Engineer: The target is ribosome-binding factor A from Bacillales.

Target sequence: MKLRVQRIALQLQREMSDILQHHLKDPRIGFVTVTDVDVTNDLAYAKIYVSVMGTEEQKQESMRGLERAKGFIRSELGARMRLRVVPELQFRLDQSIDYSARIEHVLHEILPPDDTLKVERKGDDEDQ

Starting minibinder: SREEIKRAFLRFLRKDIERDARIIKILEKHFKRNPSPKVQELLEEVRKQAKKNKRIFQILLALL

This is the structural model for those sequences.
């Protein structure tokens, strides 16, 4: 059961990513990336975590667009995944950029002062 | 264009994956010297985020 649910969640992430990248026609939906999918064990519900580019207002407009398109998206998923019952979709805005900033803040608290610049300038270092 | 945005996002995501790998190395070194639940918890969070970012990258790359 849990391996089957994990495979379904990974397949949902792939199919949802294609649908959102290539098959939505609403111009109010910005660039949306599926970052994670959680499916209940009974396959009744799927939380679709998305990252949206733009201002907060643009993010909320994209989320409203996804809600408006939910029926189309479920229909597309049903055809692609050959599921007898497609899970009910729950779109959630992924807040991982906030988590990344909090992680960096904690690193500043626990690392020696001499090493903090390496963490803050990660693009400049190879392996330190 | 949407294709340009996608490619820019992939470049950004690759840099984040590399950053996460460096953070993991730093935290692993620190944990080895000074084990603590706070560092262990942070290490688990960064590893989880790194796994998510790698999956997103592979999926988007496959859609090009």
């Amino acid at each position: 059961m849990k391996l089957r649910v994990q495979r379904i969640a990974l397949q949902l992430q792939r199919e949802m990513s294609d649908i959102l990248q290539h098959h939505l026609k609403d111009p109010r939906i910005g660039f949306v990336t599926v970052t994670d999918v959680d499916v209940t064990n009974d396959l009744a519900y799927a939380k679709i975590y998305v990252s949206v580019m733009g201002t907060e207002e643009q993010k909320q407009e994209s989320m409203r667009g996804l809600e408006r398109a939910k029926g189309f998206i479920r229909s597309e998923l049903g055809a692609r995944m050959r599921l007898r019952v497609v899970p009910e979709l729950q779109f959630r805005l992924d807040q991982s950029i906030d988590y990344s900033a909090r992680i960096e803040h904690v690193l500043h608290e626990i690392l020696p002062p001499d090493d903090t610049l390496k963490v803050e300038r990660k693009g400049d270092d190879e392996d330190q | 264009s949407r294709e340009e945005i996608k490619r820019a996002f992939l470049r950004f995501l690759r840099k984040d994956i590399e950053r996460d790998a460096r953070i993991i190395k730093i935290l692993e070194k620190h944990f080895k010297r000074n084990p603590s639940p706070k560092v262990q918890e942070l290490l688990e969070e960064v590893r989880k985020q790194a796994k998510k970012n790698k999956r997103i990258f592979q999926i988007l790359l496959a859609l090009l």

Analyst: Every structure and outcome here reflects a computed view of the interface, not a laboratory measurement.

Engineer: The first step is L60N, where the binder's leucine rests against target Gln21. Tag its prediction against the starting design: better, worse or tie?

Analyst: Far better, and it becomes the reference, the design that further changes build on. Binder Asn60 hydrogen-bonds to target Gln21. This spot probably suits a small polar side chain more than a greasy one.

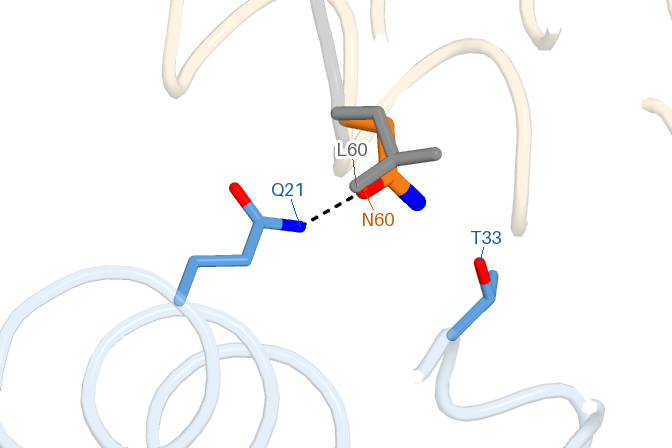
L60N near target Gln21 and Thr33, with the old side chain gray, the new one orange and target residues blue. These views use one predicted model apiece and draw its polar contacts as dashes; a bond that most other predictions lack is treated as absent in the text.

Engineer: Binder Glu45 forms a salt bridge with target Arg102, Asn60 bonds to target Gln21, and Leu63 lies against target Ser17, Asp18 and His22. Is the E45D, N60T, L63M variant predicted to bind more strongly?

Analyst: No, it appears to bind far more weakly. It has no reliable modelled placement, so contacts cannot tell us which change is responsible.

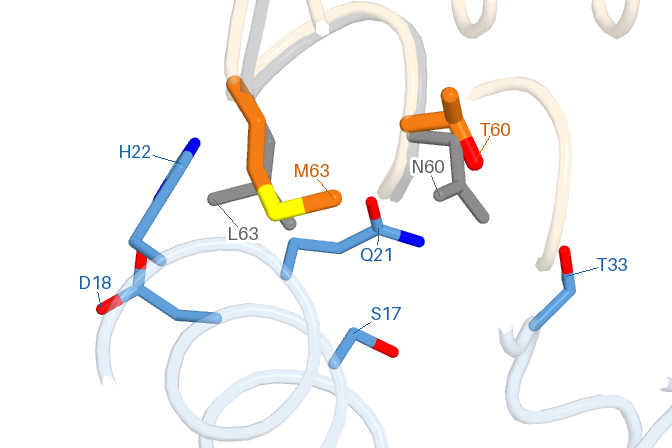
L63M and N60T near target Ser17, Asp18, Gln21, His22 and Thr33.

Engineer: Binder Arg2 bonds to the target backbone at Ile29 and Gly30. Ile5 touches target Phe31 and Met53, Lys6 meets target Gln21 and Phe31, and Asp16 has no steady partner. Do R2K, I5M, K6L and D16K strengthen predicted binding?

Analyst: Yes, and this is the new reference. Binder Lys2 bonds to target Leu20 and Gln21, Met5 and Leu6 sit against target Phe31, and Lys16 grazes target Ile97. Binder Asn60 loses its hydrogen bond. A more nonpolar cover for the phenylalanine may help, but no change is isolated.

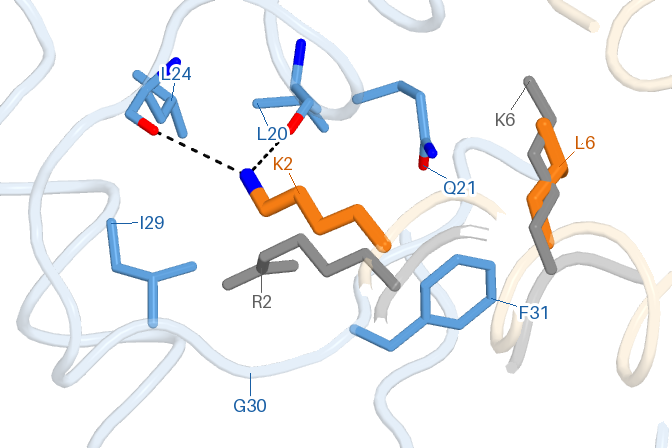
R2K and K6L near target Leu20, Gln21, Gly30 and Phe31.

Engineer: Consider I59E, replacing an isoleucine that lies across target Gln13 and Arg14. Does it raise, lower or preserve predicted binding?

Analyst: It lowers it sharply, leaving no dependable pose. Despite the nearby arginine, a negative charge is poorly accepted. The isoleucine probably covers the carbon stems of those polar target side chains.

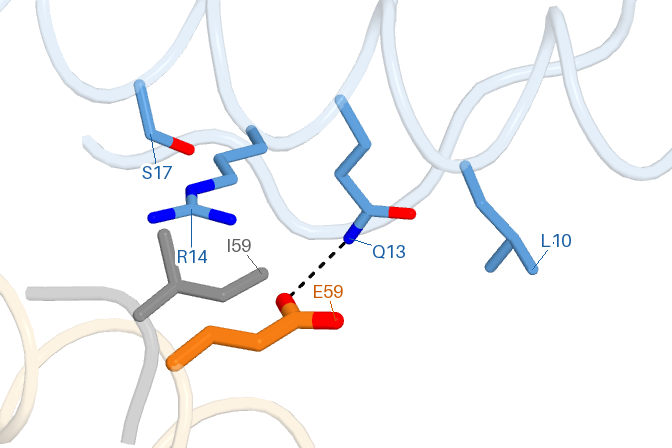
I59E near target Leu10, Gln13, Arg14 and Ser17.

Engineer: Binder Met5 touches target Phe31, Arg19 skims target Ser100, Val119 and Glu120, and Ile59 covers target Gln13 and Arg14. Binder Arg55 touches target Leu10, bonds to Gln13 and pairs with Asp36. Rank M5S, R19L, R55T and I59L together against the reference.

Analyst: The reference is predicted to bind far more strongly. Binder Ser5 and Leu59 keep their partners and Leu19 finds target Leu117, but Thr55 holds nothing steadily. Losing the arginine's contacts is a plausible cause.

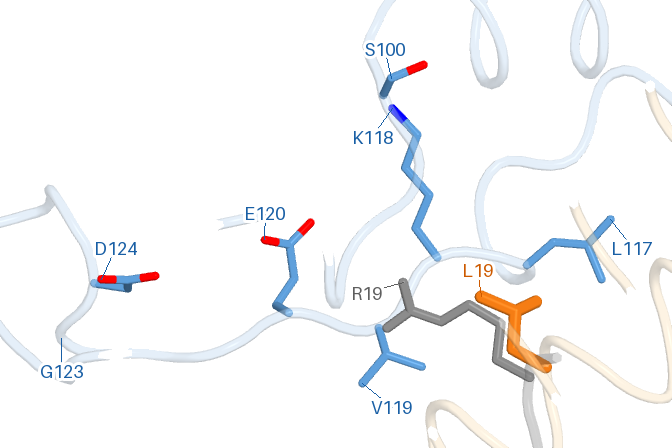
R19L near target Ser100, Leu117, Val119 and Glu120.

Engineer: R22K, I59A and L63Y replace the binder's contacts with, respectively, target Val119, Gln13 and Arg14, and the patch from Ser17 to His22. Is the prediction better, worse or a tie?

Analyst: Far worse, with no trustworthy pose. Alanine may cover too little or tyrosine may fit poorly, but this step cannot separate the changes.

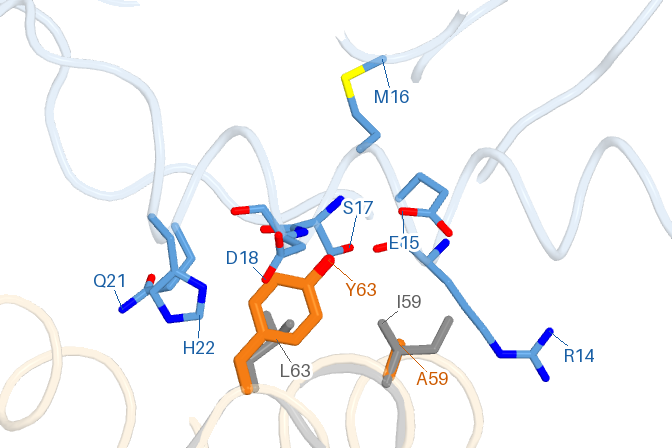
L63Y and I59A laid onto the earlier design's pose, near target Arg14, Ser17, Asp18 and His22.

Engineer: Binder Phe12 touches target Ile97, Gln49 touches target Tyr99, and Asn60 just reaches target Thr33. Is the F12M, Q49L, N60D variant predicted to bind more strongly?

Analyst: No, it appears comparable, and a tie leaves the reference in place. Binder Met12 loses contact, while Leu49 meets target Ile97 and Tyr99, perhaps compensating. Binder Asp60 only brushes the target.

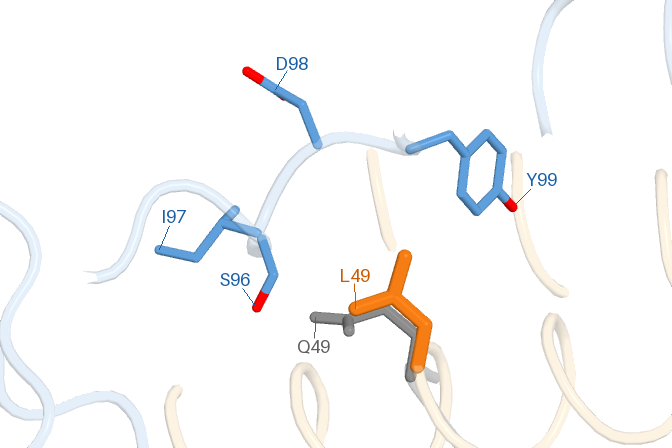
Q49L near target Ile97 and Tyr99.

Engineer: Binder Asp20 bonds to target Tyr99, Leu42 touches target Val106, Glu45 pairs with target Arg102, and Ile56 rests on target Thr35. Do D20S, L42A, E45G and I56T strengthen binding?

Analyst: No, predicted binding stays about the same. That hydrogen bond and salt bridge disappear, binder Ala42 keeps its contact, and Thr56 bonds to target Gln13 and the Thr35 backbone. The lost links may be minor, or offset by new ones.

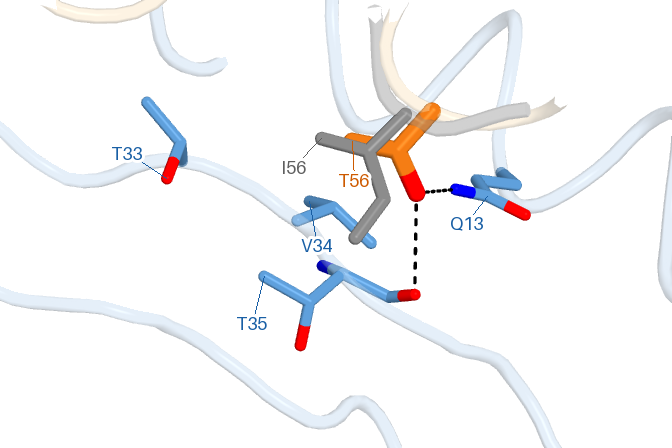
I56T near target Gln13 and Thr35.

Engineer: Consider K16S, R19Y and R22L. Binder Lys16 and Arg19 only graze the target, while Arg22 leans on target Val119. Is predicted binding raised, lowered or preserved?

Analyst: Preserved. Binder Ser16 has no steady partner, Tyr19 meets target Ser100 and Leu117, and Leu22 meets target Leu117 and Val119. Extra nonpolar contact here seems to add little.

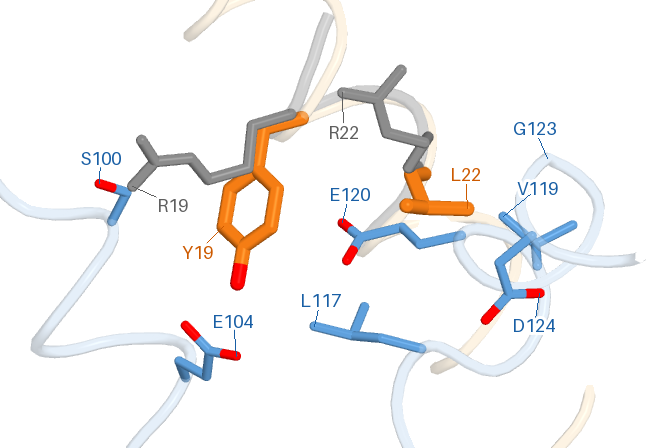
R19Y and R22L near target Ser100, Leu117 and Val119.

Engineer: Now F12M and Q49L come with F57Y. The first two old residues touch target Ile97 and Tyr99, and binder Phe57 has no lasting contact. Which is predicted to bind more strongly, variant or reference?

Analyst: Neither; they look equivalent. Binder Leu49 again picks up target Ile97 as Met12 lets go. Binder Tyr57 stays off the interface, probably making its hydroxyl unimportant.

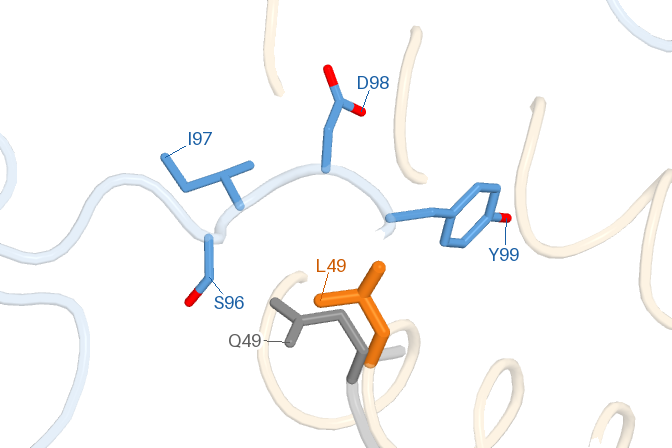
Q49L beside target Ser96, Ile97, Asp98 and Tyr99.

Engineer: Binder Lys2 bonds to target Leu20 and Gln21, Val39 touches target Ile110, and Arg55 engages target Leu10, Gln13 and Asp36. Tag the prediction for K2G, V39A and R55F: better, worse or tie?

Analyst: Far worse. Binder Gly2 and Ala39 make little or no contact. Phe55 lies against target Leu10, Gln13 and Arg14, but cannot supply the hydrogen bond or salt bridge. That again suggests the arginine matters, though the other losses may contribute.

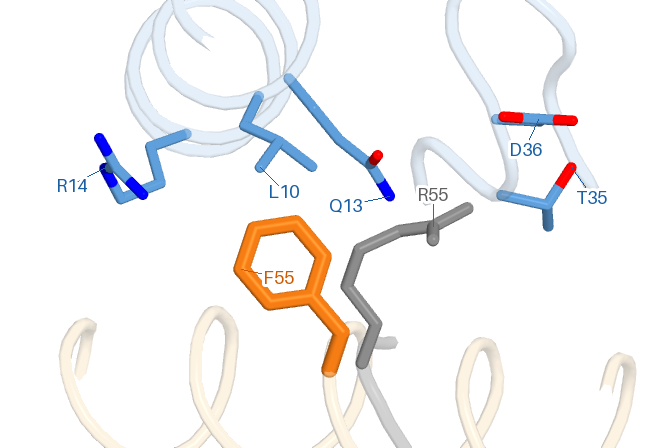
R55F near target Leu10, Gln13, Arg14 and Asp36.

Engineer: Binder Glu3 grazes target Gln21, Phe9 spans target Phe31, Thr33 and Ile97, Lys15 touches target Glu126, and Lys38 has no steady partner. Is the E3N, F9L, K15R, K38W variant predicted to bind more strongly?

Analyst: No, it appears comparable. Binder Asn3 is free, Arg15 pairs with target Asp124, and Trp38 reaches target Val106. Binder Leu9 keeps target Phe31 and Thr33, which may be enough there.

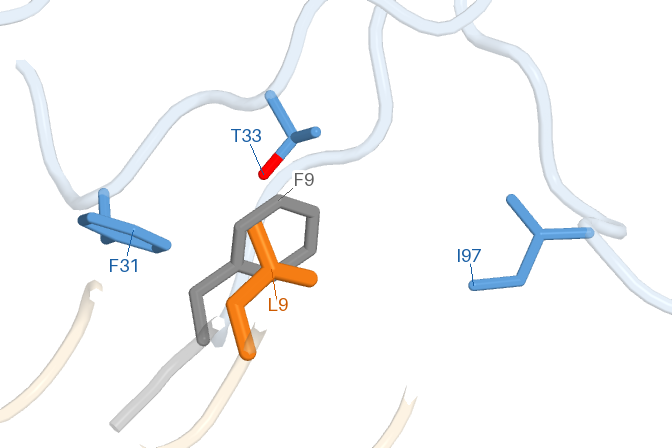
F9L near target Phe31, Thr33 and Ile97.

Engineer: Do E3P, F9I and Q49F strengthen binding? Binder Glu3 and Phe9 start with those same contacts, and Gln49 lies on target Tyr99.

Analyst: No, predicted binding gets weaker. Binder Pro3 is free and Phe49 keeps target Tyr99, while Ile9 touches target Phe31 and Met53, losing Thr33 and Ile97. Isoleucine's branching may fit less well than leucine's, or proline may disturb the helix.

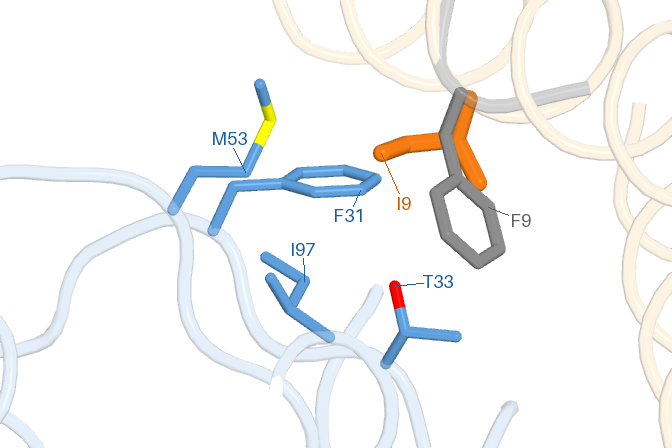
F9I near target Phe31, Thr33, Met53 and Ile97.

Engineer: Consider E3Y, F9L and Q49A at those same positions, plus I56V, where isoleucine touches target Thr35. Do they raise, lower or preserve predicted binding?

Analyst: They preserve it. Binder Tyr3 has no steady contact, Leu9 holds target Phe31 and Thr33, and Ala49 and Val56 retain their partners. Smaller side chains apparently suffice at those three sites.

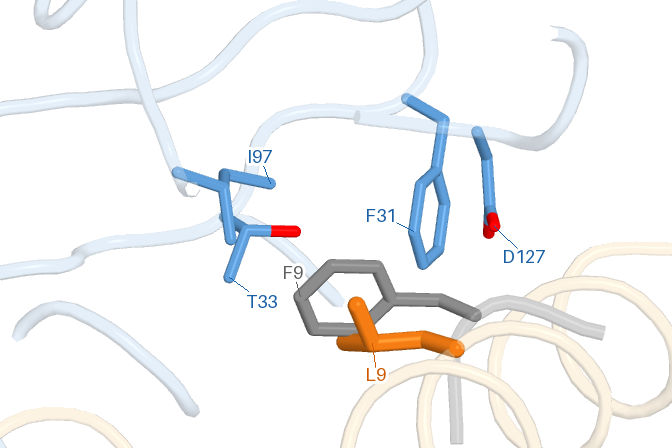
F9L near target Phe31, Thr33, Ile97 and Asp127.

Engineer: Binder Lys2 bonds to target Leu20 and Gln21, Leu42 touches target Val106, and Asn53 has no stable contact. Rank the K2R, L42G, N53F variant against the reference.

Analyst: The variant is predicted to be stronger and becomes the reference. Binder Arg2 and Gly42 only skim the target, but Phe53 settles against target Ile97. That hydrophobic contact may explain the gain, though it is not isolated, and binder Leu27 and His30 also find target Leu111 and Pro112.

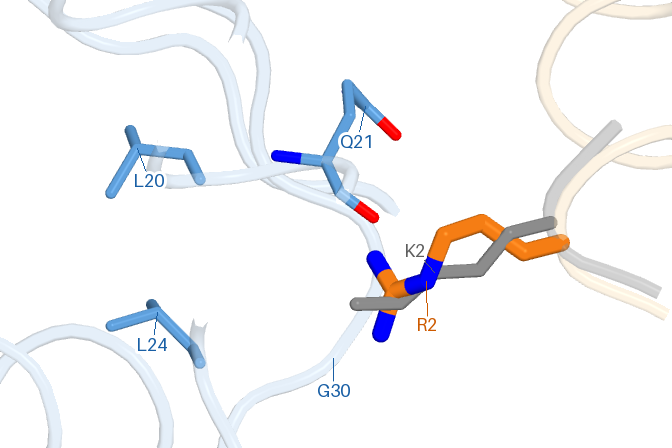
K2R near target Leu20, Gln21, Leu24 and Gly30.

Engineer: Binder Arg19 touches target Val119, Leu27 touches target Leu111, and Ile59 covers target Gln13 and Arg14. Tag the prediction for R19V, L27F and I59R: better, worse or tie?

Analyst: Far worse, and the binder shifts. Its Val19 loses contact, Phe27 meets target Ile103, Val106, Leu107 and Ile110, and Arg59 bonds to target Gln13 but leaves Arg14. The bulky ring may displace the binder, or position 59 may again disfavor charge.

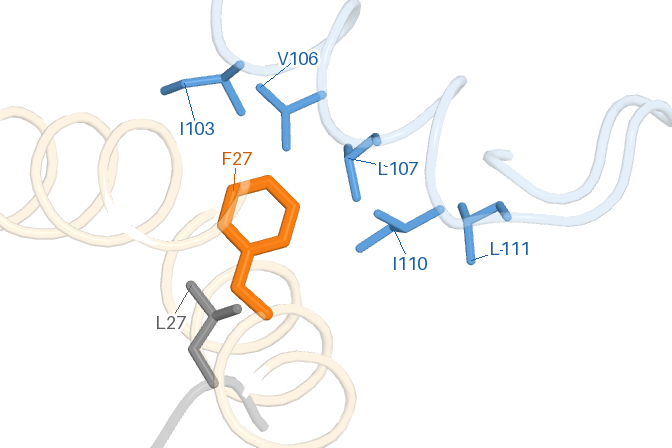
L27F near target Ile103, Val106, Leu107, Ile110 and Leu111.

Engineer: Binder Asn60 now only brushes target Gln21 and Thr33. Is N60D alone predicted to bind more strongly?

Analyst: No, it appears comparable. Binder Asp60 hydrogen-bonds to target Thr33. This fits a site that favors a small polar residue without needing one particular bond.

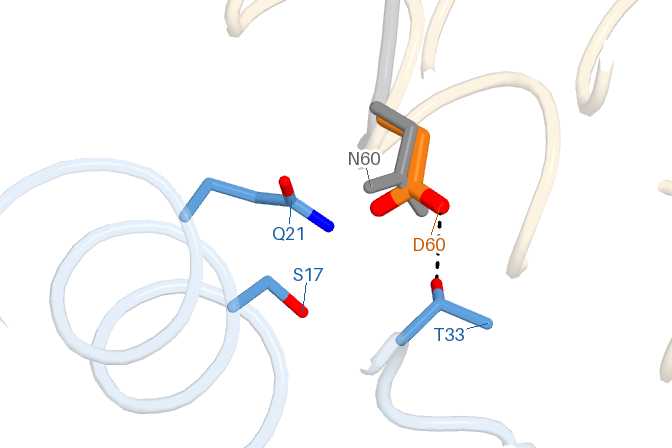
N60D near target Ser17, Gln21 and Thr33.

Engineer: Binder Leu63 nestles against target Ser17, Asp18, Gln21 and His22, and its backbone bonds to that histidine. Does L63Y strengthen binding?

Analyst: No, predicted binding gets much weaker. Binder Tyr63 gains a bond to the backbone of target Asp18, but loses the Gln21 contact and the His22 bond. With only one change, the likely reason is that the ring fits this patch less well than leucine.

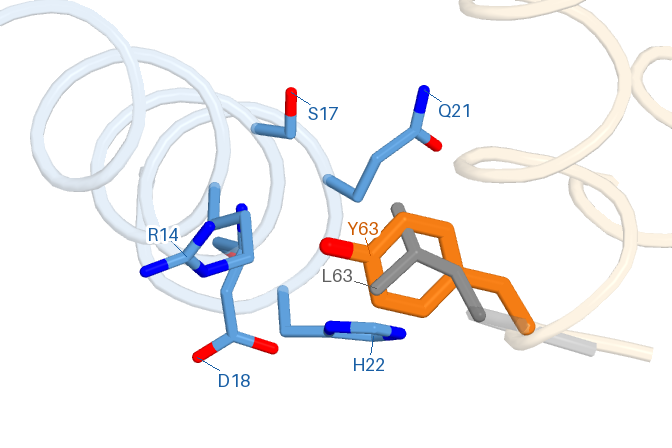
L63Y near target Ser17, Asp18, Gln21 and His22.

Engineer: Consider V39A, E45D, K52T and L63A. Binder Val39 grazes target Ile110, Glu45 pairs with target Arg102, Lys52 engages target Thr35, Asp94 and Ser96, and Leu63 fills the patch just described. Is predicted binding raised, lowered or preserved?

Analyst: Greatly lowered. Binder Ala39 and Asp45 keep their contacts, but Thr52 has no steady partner and Ala63 retains only its backbone bond to target His22. Either loss could be responsible.

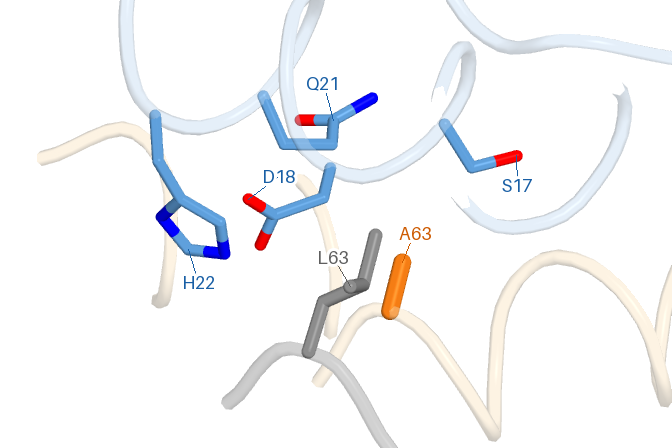
L63A near target Ser17, Asp18, Gln21 and His22.

Engineer: Which design comes out best overall?

Analyst: The one carrying I5M, K6L, D16K, L42G, N53F and L60N, with position 2 back to arginine. It is predicted to bind far better than the start, with a confidently modelled interface.

Final sequence: SREEMLRAFLRFLRKKIERDARIIKILEKHFKRNPSPKVQEGLEEVRKQAKKFKRIFQINLALL

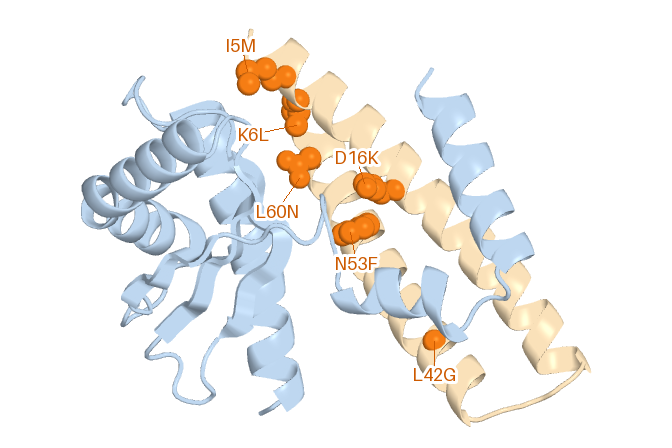
The final complex, with the target pale blue, the binder pale orange and side chains that differ from the start as orange spheres.

Engineer: What does this target want from a binder?

Analyst: The predictions favor a close fit between the end of the binder's second helix and the target helix spanning Leu10 to His22. Single changes support leucine at binder position 63, isoleucine at 59, and polar asparagine or aspartate at 60. Grouped changes suggest keeping binder Arg55 opposite target Asp36, and perhaps Lys52 near target Asp94.

Less directly, they favor nonpolar residues at binder positions 5 and 6 over target Phe31, phenylalanine or leucine at 9, and phenylalanine at 53 against target Ile97. Binder positions 42, 45, 49 and 56 appear to accept smaller side chains.

They argue against glutamate at binder position 59, leucine at 60 and tyrosine at 63. Arginine at 59, alanine at 59 or 63, and replacing Arg55 also look risky, though those come only alongside other changes.